An arginine at the start of a helix, just past a methionine-bearing loop, marks the binding site on this target, a rhodanese domain-containing protein from ray-finned fish (Actinopterygii). The binder was a nanobody of 123 residues. All structures and binding effects described here were predicted by computation, not measured in a laboratory.

Target sequence: CAKSDKDNISYEDLQVLLKENQNLVLVDVRSKGEVDNGHIPGSINIPLDTVESAFKLPPEDFKSKYGKTKPEKDSQDLVFHCQMGRRGETATKQARQLGYSKARNYAGGYMEWSKKQNK

Starting nanobody: QVQLQESGGGLVQAGGSLRLSCAASGQTDSIDSMGWFRQAPGKEREFVALILRFSSFTYYADSVQGRFTISRDNAETTVYLQMNSLKPEDTAVYYCAAYVDDEGFDPNRADYWGQGTQVTVSS

This is the structural model for those sequences.
Amino acid sequence: CAKSDKDNISYEDLQVLLKENQNLVLVDVRSKGEVDNGHIPGSINIPLDTVESAFKLPPEDFKSKYGKTKPEKDSQDLVFHCQMGRRGETATKQARQLGYSKARNYAGGYMEWSKKQNK
Amino acid sequence: QVQLQESGGGLVQAGGSLRLSCAASGQTDSIDSMGWFRQAPGKEREFVALILRFSSFTYYADSVQGRFTISRDNAETTVYLQMNSLKPEDTAVYYCAAYVDDEGFDPNRADYWGQGTQVTVSS
């Protein structure tokens, strides 16, 4: 198995971060249409094909465009997700290549989130 | 492309158990999730269970929740459906399904389907 669990965050840990960590930057890399049909409250939408350019923006431009303070390169509070994990894993790898070495993927994605919120 | 091969179907008495297997081959690195559907005679194919590739999350139709368990072999692209406490209404052809494109995800629109395996539950 080549998969790494160190780059992932669980549903339970994400819930804790959403509730208790004001520095969390949760990035939904799905398309705008997908996000319009439902999303994790508190997330910002940066579709996958724009992630690289978004994280190259100056901090003031990032905050103006997305409403969140741009994370520092060593931040532990940067999390990506998509619907089922693949796009989020891609975005996480891209962010790590840009120097965000602690970025993580919420691999269960909106699929897991939406199902668990209905219980 | 991806090929799916089911096995493990058969005849079982009500209250019994069966374990279905689905082996994926071909370009399996493209698979984002796998699942099971079933189709009884004269009815539409219906969702049974789903498992994600990138996490351990599983999801079940209400009619099988608590009785069926989907799982996978992490070292291989094989998915299993453990069916316990079987009822005559579980009688159907069971299909393995694979999803390779998660944008615009719709559980009823899998990208690849197996040929199906018959499960018959007698009273």
């Amino acid at each position: 198995c080549a998969k790494s669990d160190k780059d992932n965050i669980s549903y339970e840990d994400l819930q804790v971060l959403l509730k208790e960590n004001q520095n969390l930057v949760l990035v939904d890399v799905r398309s705008k249409g997908e996000v319009d049909n439902g999303h994790i409250p508190g997330s910002i939408n940066i579709p996958l094909d724009t992630v690289e350019s978004a994280f190259k923006l100056p901090p003031e431009d990032f905050k103006s465009k997305y409403g969140k303070t741009k994370p520092e390169k060593d931040s532990q509070d940067l999390v990506f997700h998509c619907q089922m994990g693949r796009r989020g894993e891609t975005a996480t790898k891209q962010a790590r290549q840009l120097g965000y070495s602690k970025a993580r993927n919420y691999a269960g994605g909106y699929m897991e989130w939406s199902k668990k919120q209905n219980k | 492309q991806v090929q799916l091969q089911e096995s493990g179907g058969g005849l079982v008495q009500a209250g019994g158990s069966l374990r279905l297997s689905c082996a994926a081959s071909g370009q399996t690195d493209s698979i984002d999730s796998m699942g099971w559907f079933r189709q009884a005679p004269g009815k539409e194919r219906e969702f049974v269970a789903l498992i994600l590739r990138f996490s351990s999350f599983t999801y079940y139709a209400d009619s099988v929740q608590g009785r069926f368990t989907i799982s996978r072999d992490n070292a291989e692209t094989t998915v299993y459906l453990q069916m316990n406490s079987l009822k005559p209404e579980d009688t159907a052809v069971y299909y393995c399904a694979a999803y390779v494109d998660d944008e615009g995800f719709d559980p009823n629109r899998a990208d690849y389907w197996g040929q199906g395996t018959q499960v018959t539950v007698s009273s």

Residues are numbered sequentially along each chain, not by an antibody scheme. The arginine is target R86 and the methionine is target M84. Every substitution was made in the nanobody, on the best design so far, called the parent.

## Variant 1: F57→Y

F57, in CDR2, lay against the target's helical residues M111, E112, K115 and K116. Replacing it with tyrosine was predicted to destabilize the complex severely. No reliable binding pose emerged, so the cause is uncertain, though the added hydroxyl may have been hard to accommodate against the helix.

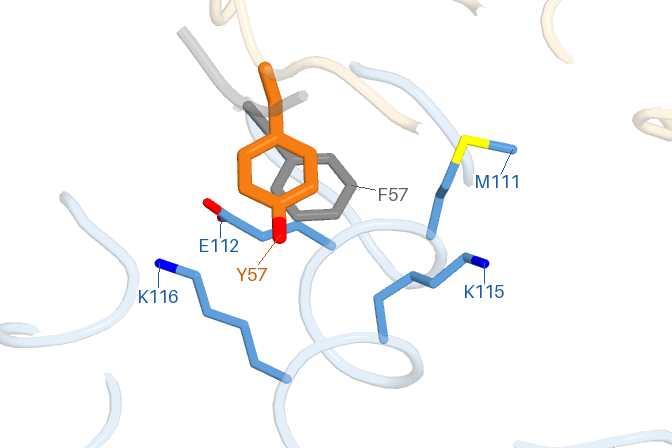
F57→Y beside target M111, E112, K115 and K116, with the old side chain gray, the new one orange and target residues blue. In every panel, a dashed line is a polar contact in that particular model; the discussion ignores those that don't recur across predictions.

## Variant 2: R53→S

R53, in CDR2, held its positive charge close to target R86. The serine variant ranked higher and became the parent. S53 only grazed target K3, while nanobody E76 gained contact with K3 and nanobody E103 hydrogen-bonded to target S31. Relief of repulsion between the arginines was the likely benefit.

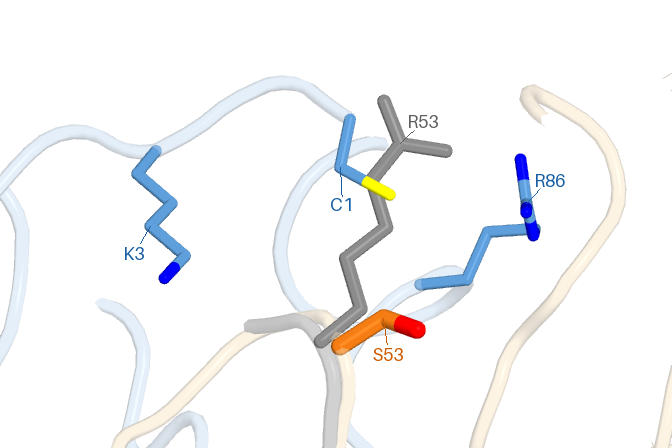
R53→S with target C1, K3 and R86.

## Variant 3: F57→H, D102→Y

F57 covered the M111 helix. D102, in CDR3, touched target Q83 and M84, hydrogen-bonded to the M84 backbone and formed a salt bridge with R87. Predicted affinity fell sharply, and the nanobody could not be placed with confidence. Losing the acid, making the ring at 57 more polar, or both could have been responsible.

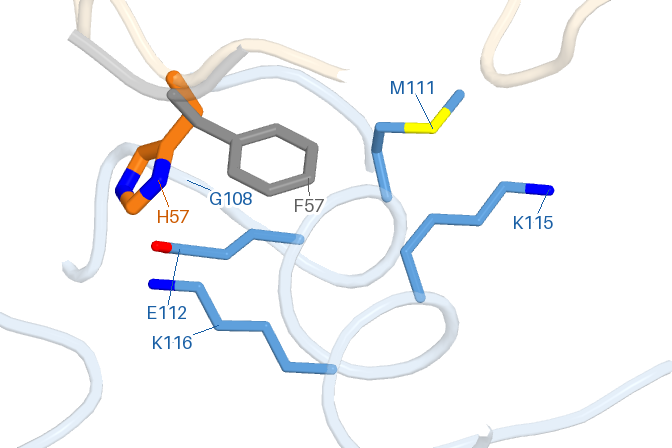
F57→H laid onto the parent's pose, with target G108, M111, E112, K115 and K116.

## Variant 4: D29→I, S30→V, L50→F, F57→L

In CDR1, D29 and S30 hydrogen-bonded through their backbones to target R86. In CDR2, L50 had rested on target M111 in the starting design, and F57 lay along the same helix. This variant ranked far below the parent. It gave no dependable pose, leaving the individual effects unresolved.

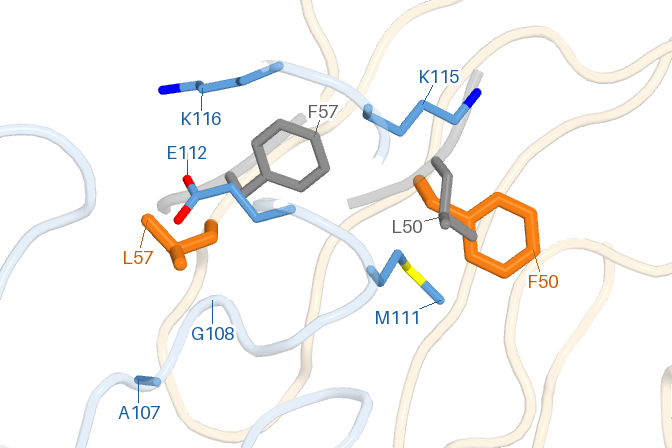
F57→L and L50→F with target A107, G108, M111, E112, K115 and K116.

## Variant 5: L52→G

L52, in CDR2, sat against target M84, G108 and M111. Glycine here was predicted to be strongly destabilizing, and the binding mode became uncertain. Removing the side chain probably emptied a hydrophobic space between the methionines, and may also have loosened CDR2.

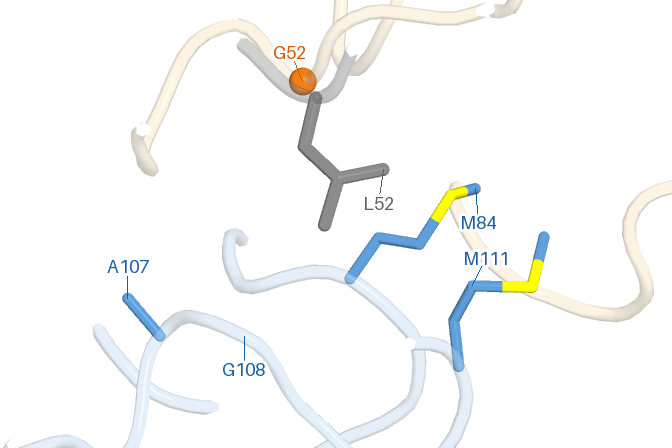
L52→G with target M84, A107, G108 and M111.

## Variant 6: L52→A, Y59→M, G104→Y, F105→M

L52 and CDR3's F105 both contacted target M84 and M111. Y59, in CDR2, leaned on K115, and G104 just reached E34. With these substitutions, predicted affinity decreased steeply. No trustworthy pose was found, but trimming L52 while removing the F105 ring plausibly left the methionines poorly covered.

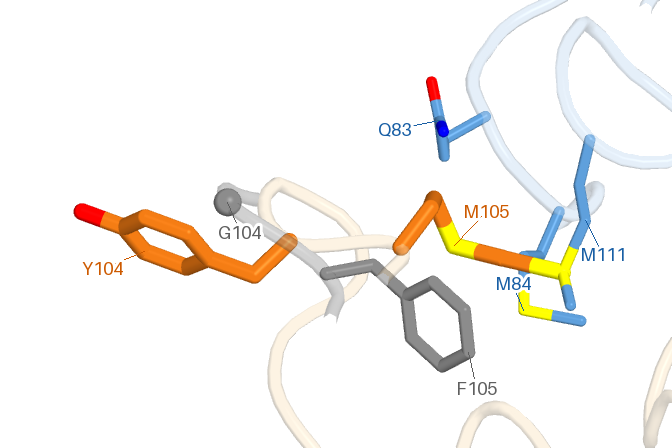
F105→M and G104→Y with target Q83, M84 and M111.

## Variant 7: S33→A, D102→E

S33, in CDR1, brushed target M84, while D102 bound the Q83–M84 loop and paired with R87. Together the substitutions were predicted to stabilize the complex, and both were carried forward.

A33 still only brushed M84. E102 kept the salt bridge, lay against target C82, Q83, M84 and R87, and hydrogen-bonded to the backbones of M84 and R86. Nanobody E76 lost its contact with K3. The longer acid probably reached better into the loop, where backbone NH groups can hold a carboxylate, although neither substitution was tried alone.

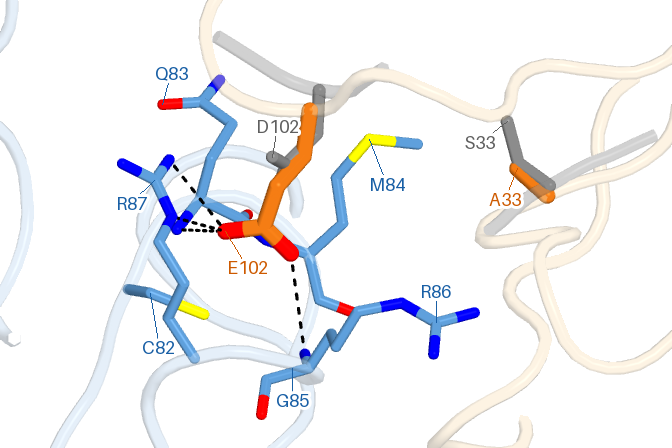
D102→E and S33→A with target C82 through R87.

## Variant 8: D29→G, F54→Y, F57→S, E103→L

D29 bonded to target R86 through its backbone. F54, in CDR2, touched K3, G85, R86 and E89, and F57 covered the M111 helix. E103 hydrogen-bonded to target S31 but pressed against the like-charged E34. The combination ranked much lower. Its pose was unreliable; loss of the F57 ring was one suspect among several.

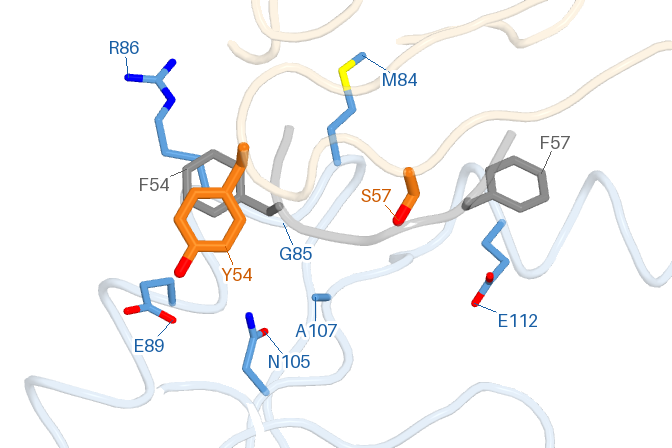
F54→Y and F57→S with target residues including G85, R86, E89 and E112.

## Variant 9: F54→H

F54 spread its ring over target G85, R86 and E89 and also reached K3. Predicted affinity decreased with histidine. H54 stayed on G85 and R86 and hydrogen-bonded to E89, but no longer rested on K3. Nanobody Y59 gained contact with target M111, and E102 gained a hydrogen bond to the R87 backbone. These additions apparently did not make up for losing the larger, nonpolar ring.

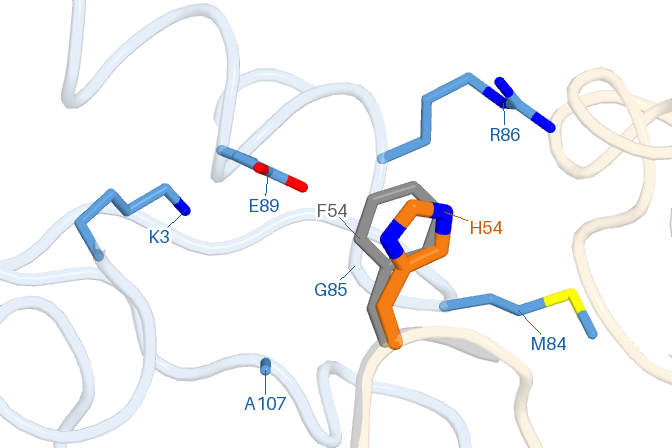
F54→H with target K3, M84, G85, R86, E89 and A107.

## Variant 10: S30→A, I31→V, D32→S, L52→A

In CDR1, S30 made a backbone hydrogen bond to target R86, I31 skimmed it, and D32 formed a salt bridge with it while touching M84. L52 contacted M84 and G108. Shrinking these residues was predicted to destabilize the complex greatly.

A30, S32 and A52 kept only faint contacts, and V31 had no stable one. Nanobody D29 also lost its bond to R86, F57 slipped from K116, and E102 left C82. The interface probably suffered from losing charge pairing and hydrophobic bulk together.

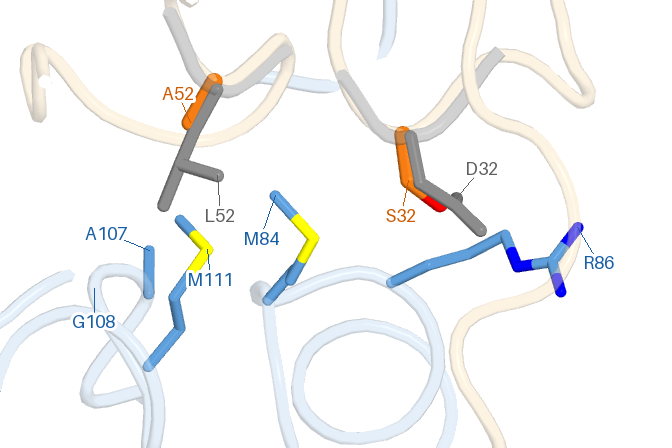
L52→A and D32→S with target M84, R86, A107, G108 and M111.

## Variant 11: S56→D, E103→S, P107→L, A110→P

E103 hydrogen-bonded to target S31 while lying against the acidic E34. S56 in CDR2, and P107 and A110 in CDR3, had no lasting contact with the target. Predicted affinity increased, and this variant became the parent.

S103 lightly touched target E34 and R87, and L107 lightly touched M111 and K115. D56 and P110 made no stable contact, while Y59 gained M111. Removing an acid from beside E34 may have outweighed the lost hydrogen bond, but the other substitutions could have contributed, perhaps by shaping the loops.

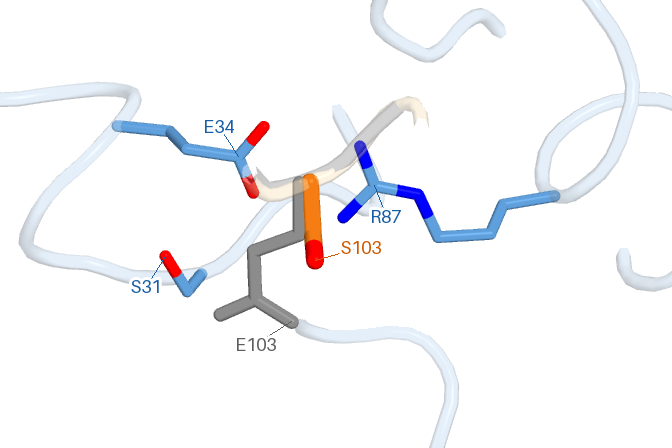
E103→S with target S31, E34 and R87.

## Variant 12: D32→N, L52→I, F54→T, Y59→H

D32 paired with target R86, and L52 sat on M84 and G108. F54 covered G85, R86 and E89, and Y59 met M111 and K115. The variant ranked far lower.

N32 touched M84 and hydrogen-bonded to R86, without the salt bridge. I52 exchanged G108 for M111, and H59 retained only K115. T54 touched G85 and bonded to the M84 and A107 backbones. Nanobody S30 lost its bond to R86, and E102 lost C82. New hydrogen bonds seemed a poor exchange for charge pairing and aromatic surface.

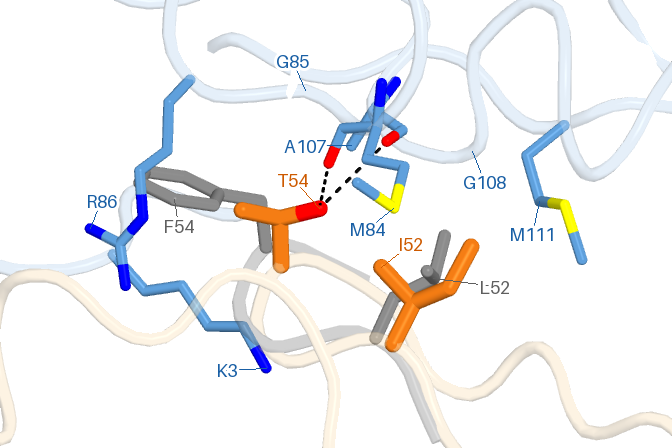
F54→T and L52→I with target residues including M84, G85, R86, G108 and M111.

## Variant 13: S30→Y

S30 hydrogen-bonded to target R86 through its backbone. Tyrosine left predicted affinity about unchanged, and the parent was kept. Y30 made the same bond, suggesting that the side chain mattered little.

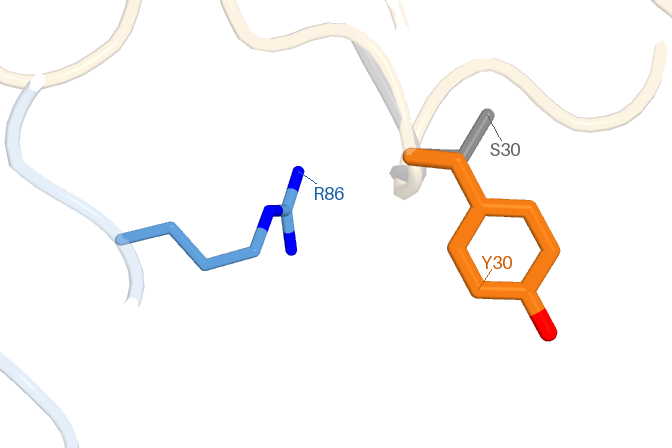
S30→Y with target R86.

## Variant 14: F54→Q, Y59→I, E102→F, S103→Y

F54 lay over target G85, R86 and E89, and Y59 over M111 and K115. E102 lined the C82–M84 loop, bonded to the M84 and G85 backbones and paired with R87. S103 grazed E34 and R87. A large destabilization was predicted for this set.

F102 had no sustained target contact, and Y103 merely brushed target S31. Q54 stayed on G85 and R86 and hydrogen-bonded to E89, while I59 kept only M111. Nanobody D32 gained M84 and L52 gained M111, but S30 lost its bond to R86. Losing the whole E102 network was probably a major cost, though it was not isolated.

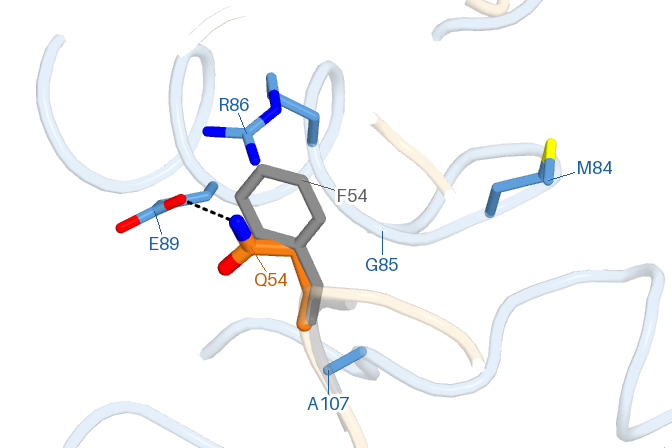
F54→Q with target M84, G85, R86, E89 and A107.

## Variant 15: D29→A

D29 used its backbone to hydrogen-bond to target R86. The alanine variant ranked about level with the parent and was not adopted. A29 preserved the bond, and nanobody D32 gained contact with target M84. The acid at 29 appeared dispensable.

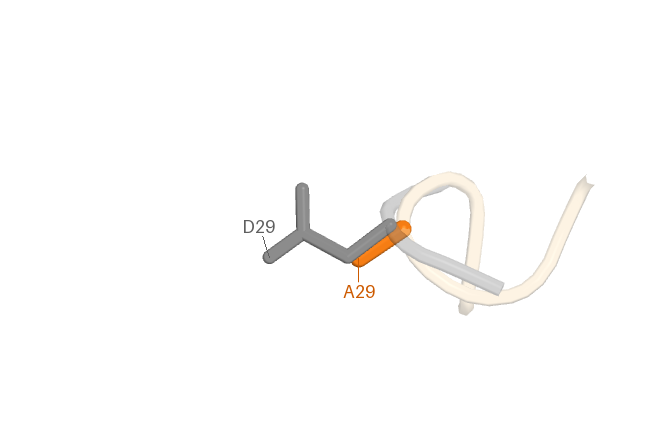
D29→A, with no target residue close enough to be drawn.

## Variant 16: S30→I

In the parent, S30 still offered its backbone to target R86. Isoleucine was predicted to have essentially no effect on stability, so serine stayed. As with tyrosine, the bond survived, consistent with a contact that depends on the main chain.

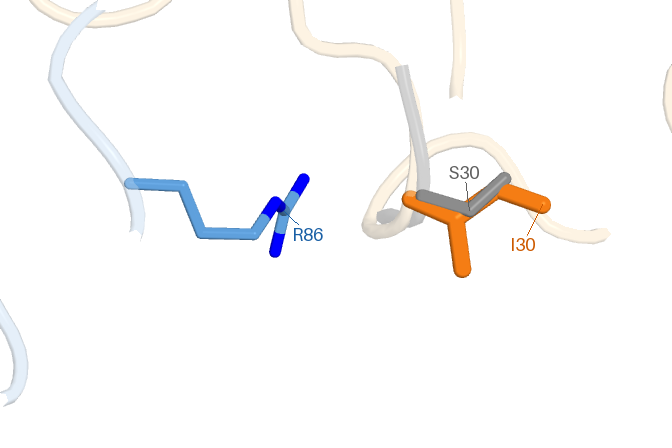
S30→I with target R86.

## Variant 17: L52→F, E102→D

L52 contacted target M84 and G108, while E102 joined the C82–G85 loop to its salt bridge with R87. Predicted affinity decreased.

F52 retained the leucine's contacts and added M111, although nanobody Y59 lost M111. D102 kept the salt bridge and still touched M84, but gave up the backbone hydrogen bonds and the contacts with C82 and Q83. Shorter reach would agree with variant 7, though the bulkier F52 may share responsibility.

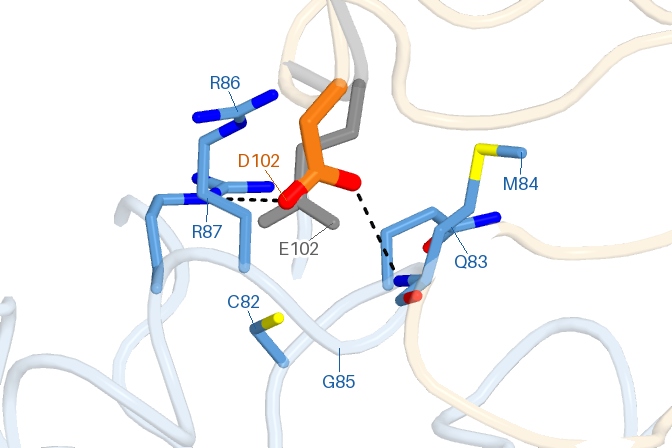
E102→D with target C82 through R87.

## Variant 18: S30→I, L52→N, E102→D, F105→W

S30 bonded to target R86, L52 sat on M84 and G108, E102 engaged the loop and R87, and F105 touched M84 and M111. This variant ranked much lower than the parent.

I30 kept its bond, and N52 replaced hydrophobic contact with a hydrogen bond to the M84 backbone. D102 kept the salt bridge and hydrogen-bonded to M84 and R87, but no longer lay along the loop. W105 added contact with Q83. Since S30→I alone was neutral, the cost likely came from the others, plausibly the polar residue at 52 and the shortened acid.

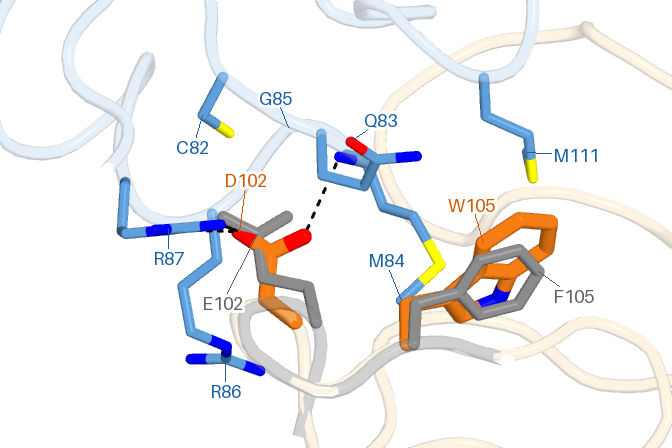
E102→D and F105→W with target C82 through R87 and M111.

## What the target wants

The best design was variant 11, carrying S33→A, R53→S, S56→D, D102→E, E103→S, P107→L and A110→P. It ranked far above the start, with a confidently predicted interface.

Final nanobody: QVQLQESGGGLVQAGGSLRLSCAASGQTDSIDAMGWFRQAPGKEREFVALILSFSDFTYYADSVQGRFTISRDNAETTVYLQMNSLKPEDTAVYYCAAYVDESGFDLNRPDYWGQGTQVTVSS

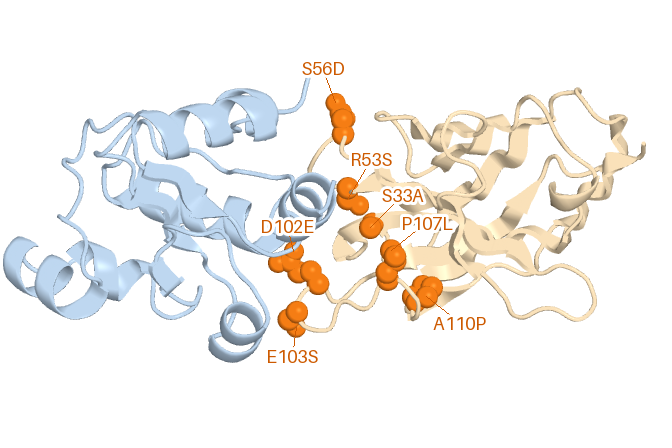
The final complex, with the target pale blue, the nanobody pale orange and side chains that differ from the start as orange spheres.

The predictions favor acids facing the target's arginines: nanobody D32 against R86, and an acid at 102 against R87, probably best as glutamate, which also reaches along the C82–G85 loop. Nanobody positions 29 and 30 hold R86 through their backbones and tolerated the single substitutions tried.

They also favor nonpolar cover, with nanobody L52 on target M84 and G108, F54 over G85, R86 and E89, and F57 along the M111 helix. Single substitutions support each of these, and every variant that altered F57 ranked far lower. Nanobody F105 and Y59 complete the cover of target M84, M111 and K115, though they were changed only in combinations.

The predictions argue against a positive charge at nanobody position 53 near target R86 and, less certainly, an acid at 103 near target E34. They also disfavor removing the side chain at 52 or trading hydrophobic contact for polar groups, even when those groups find a hydrogen bond.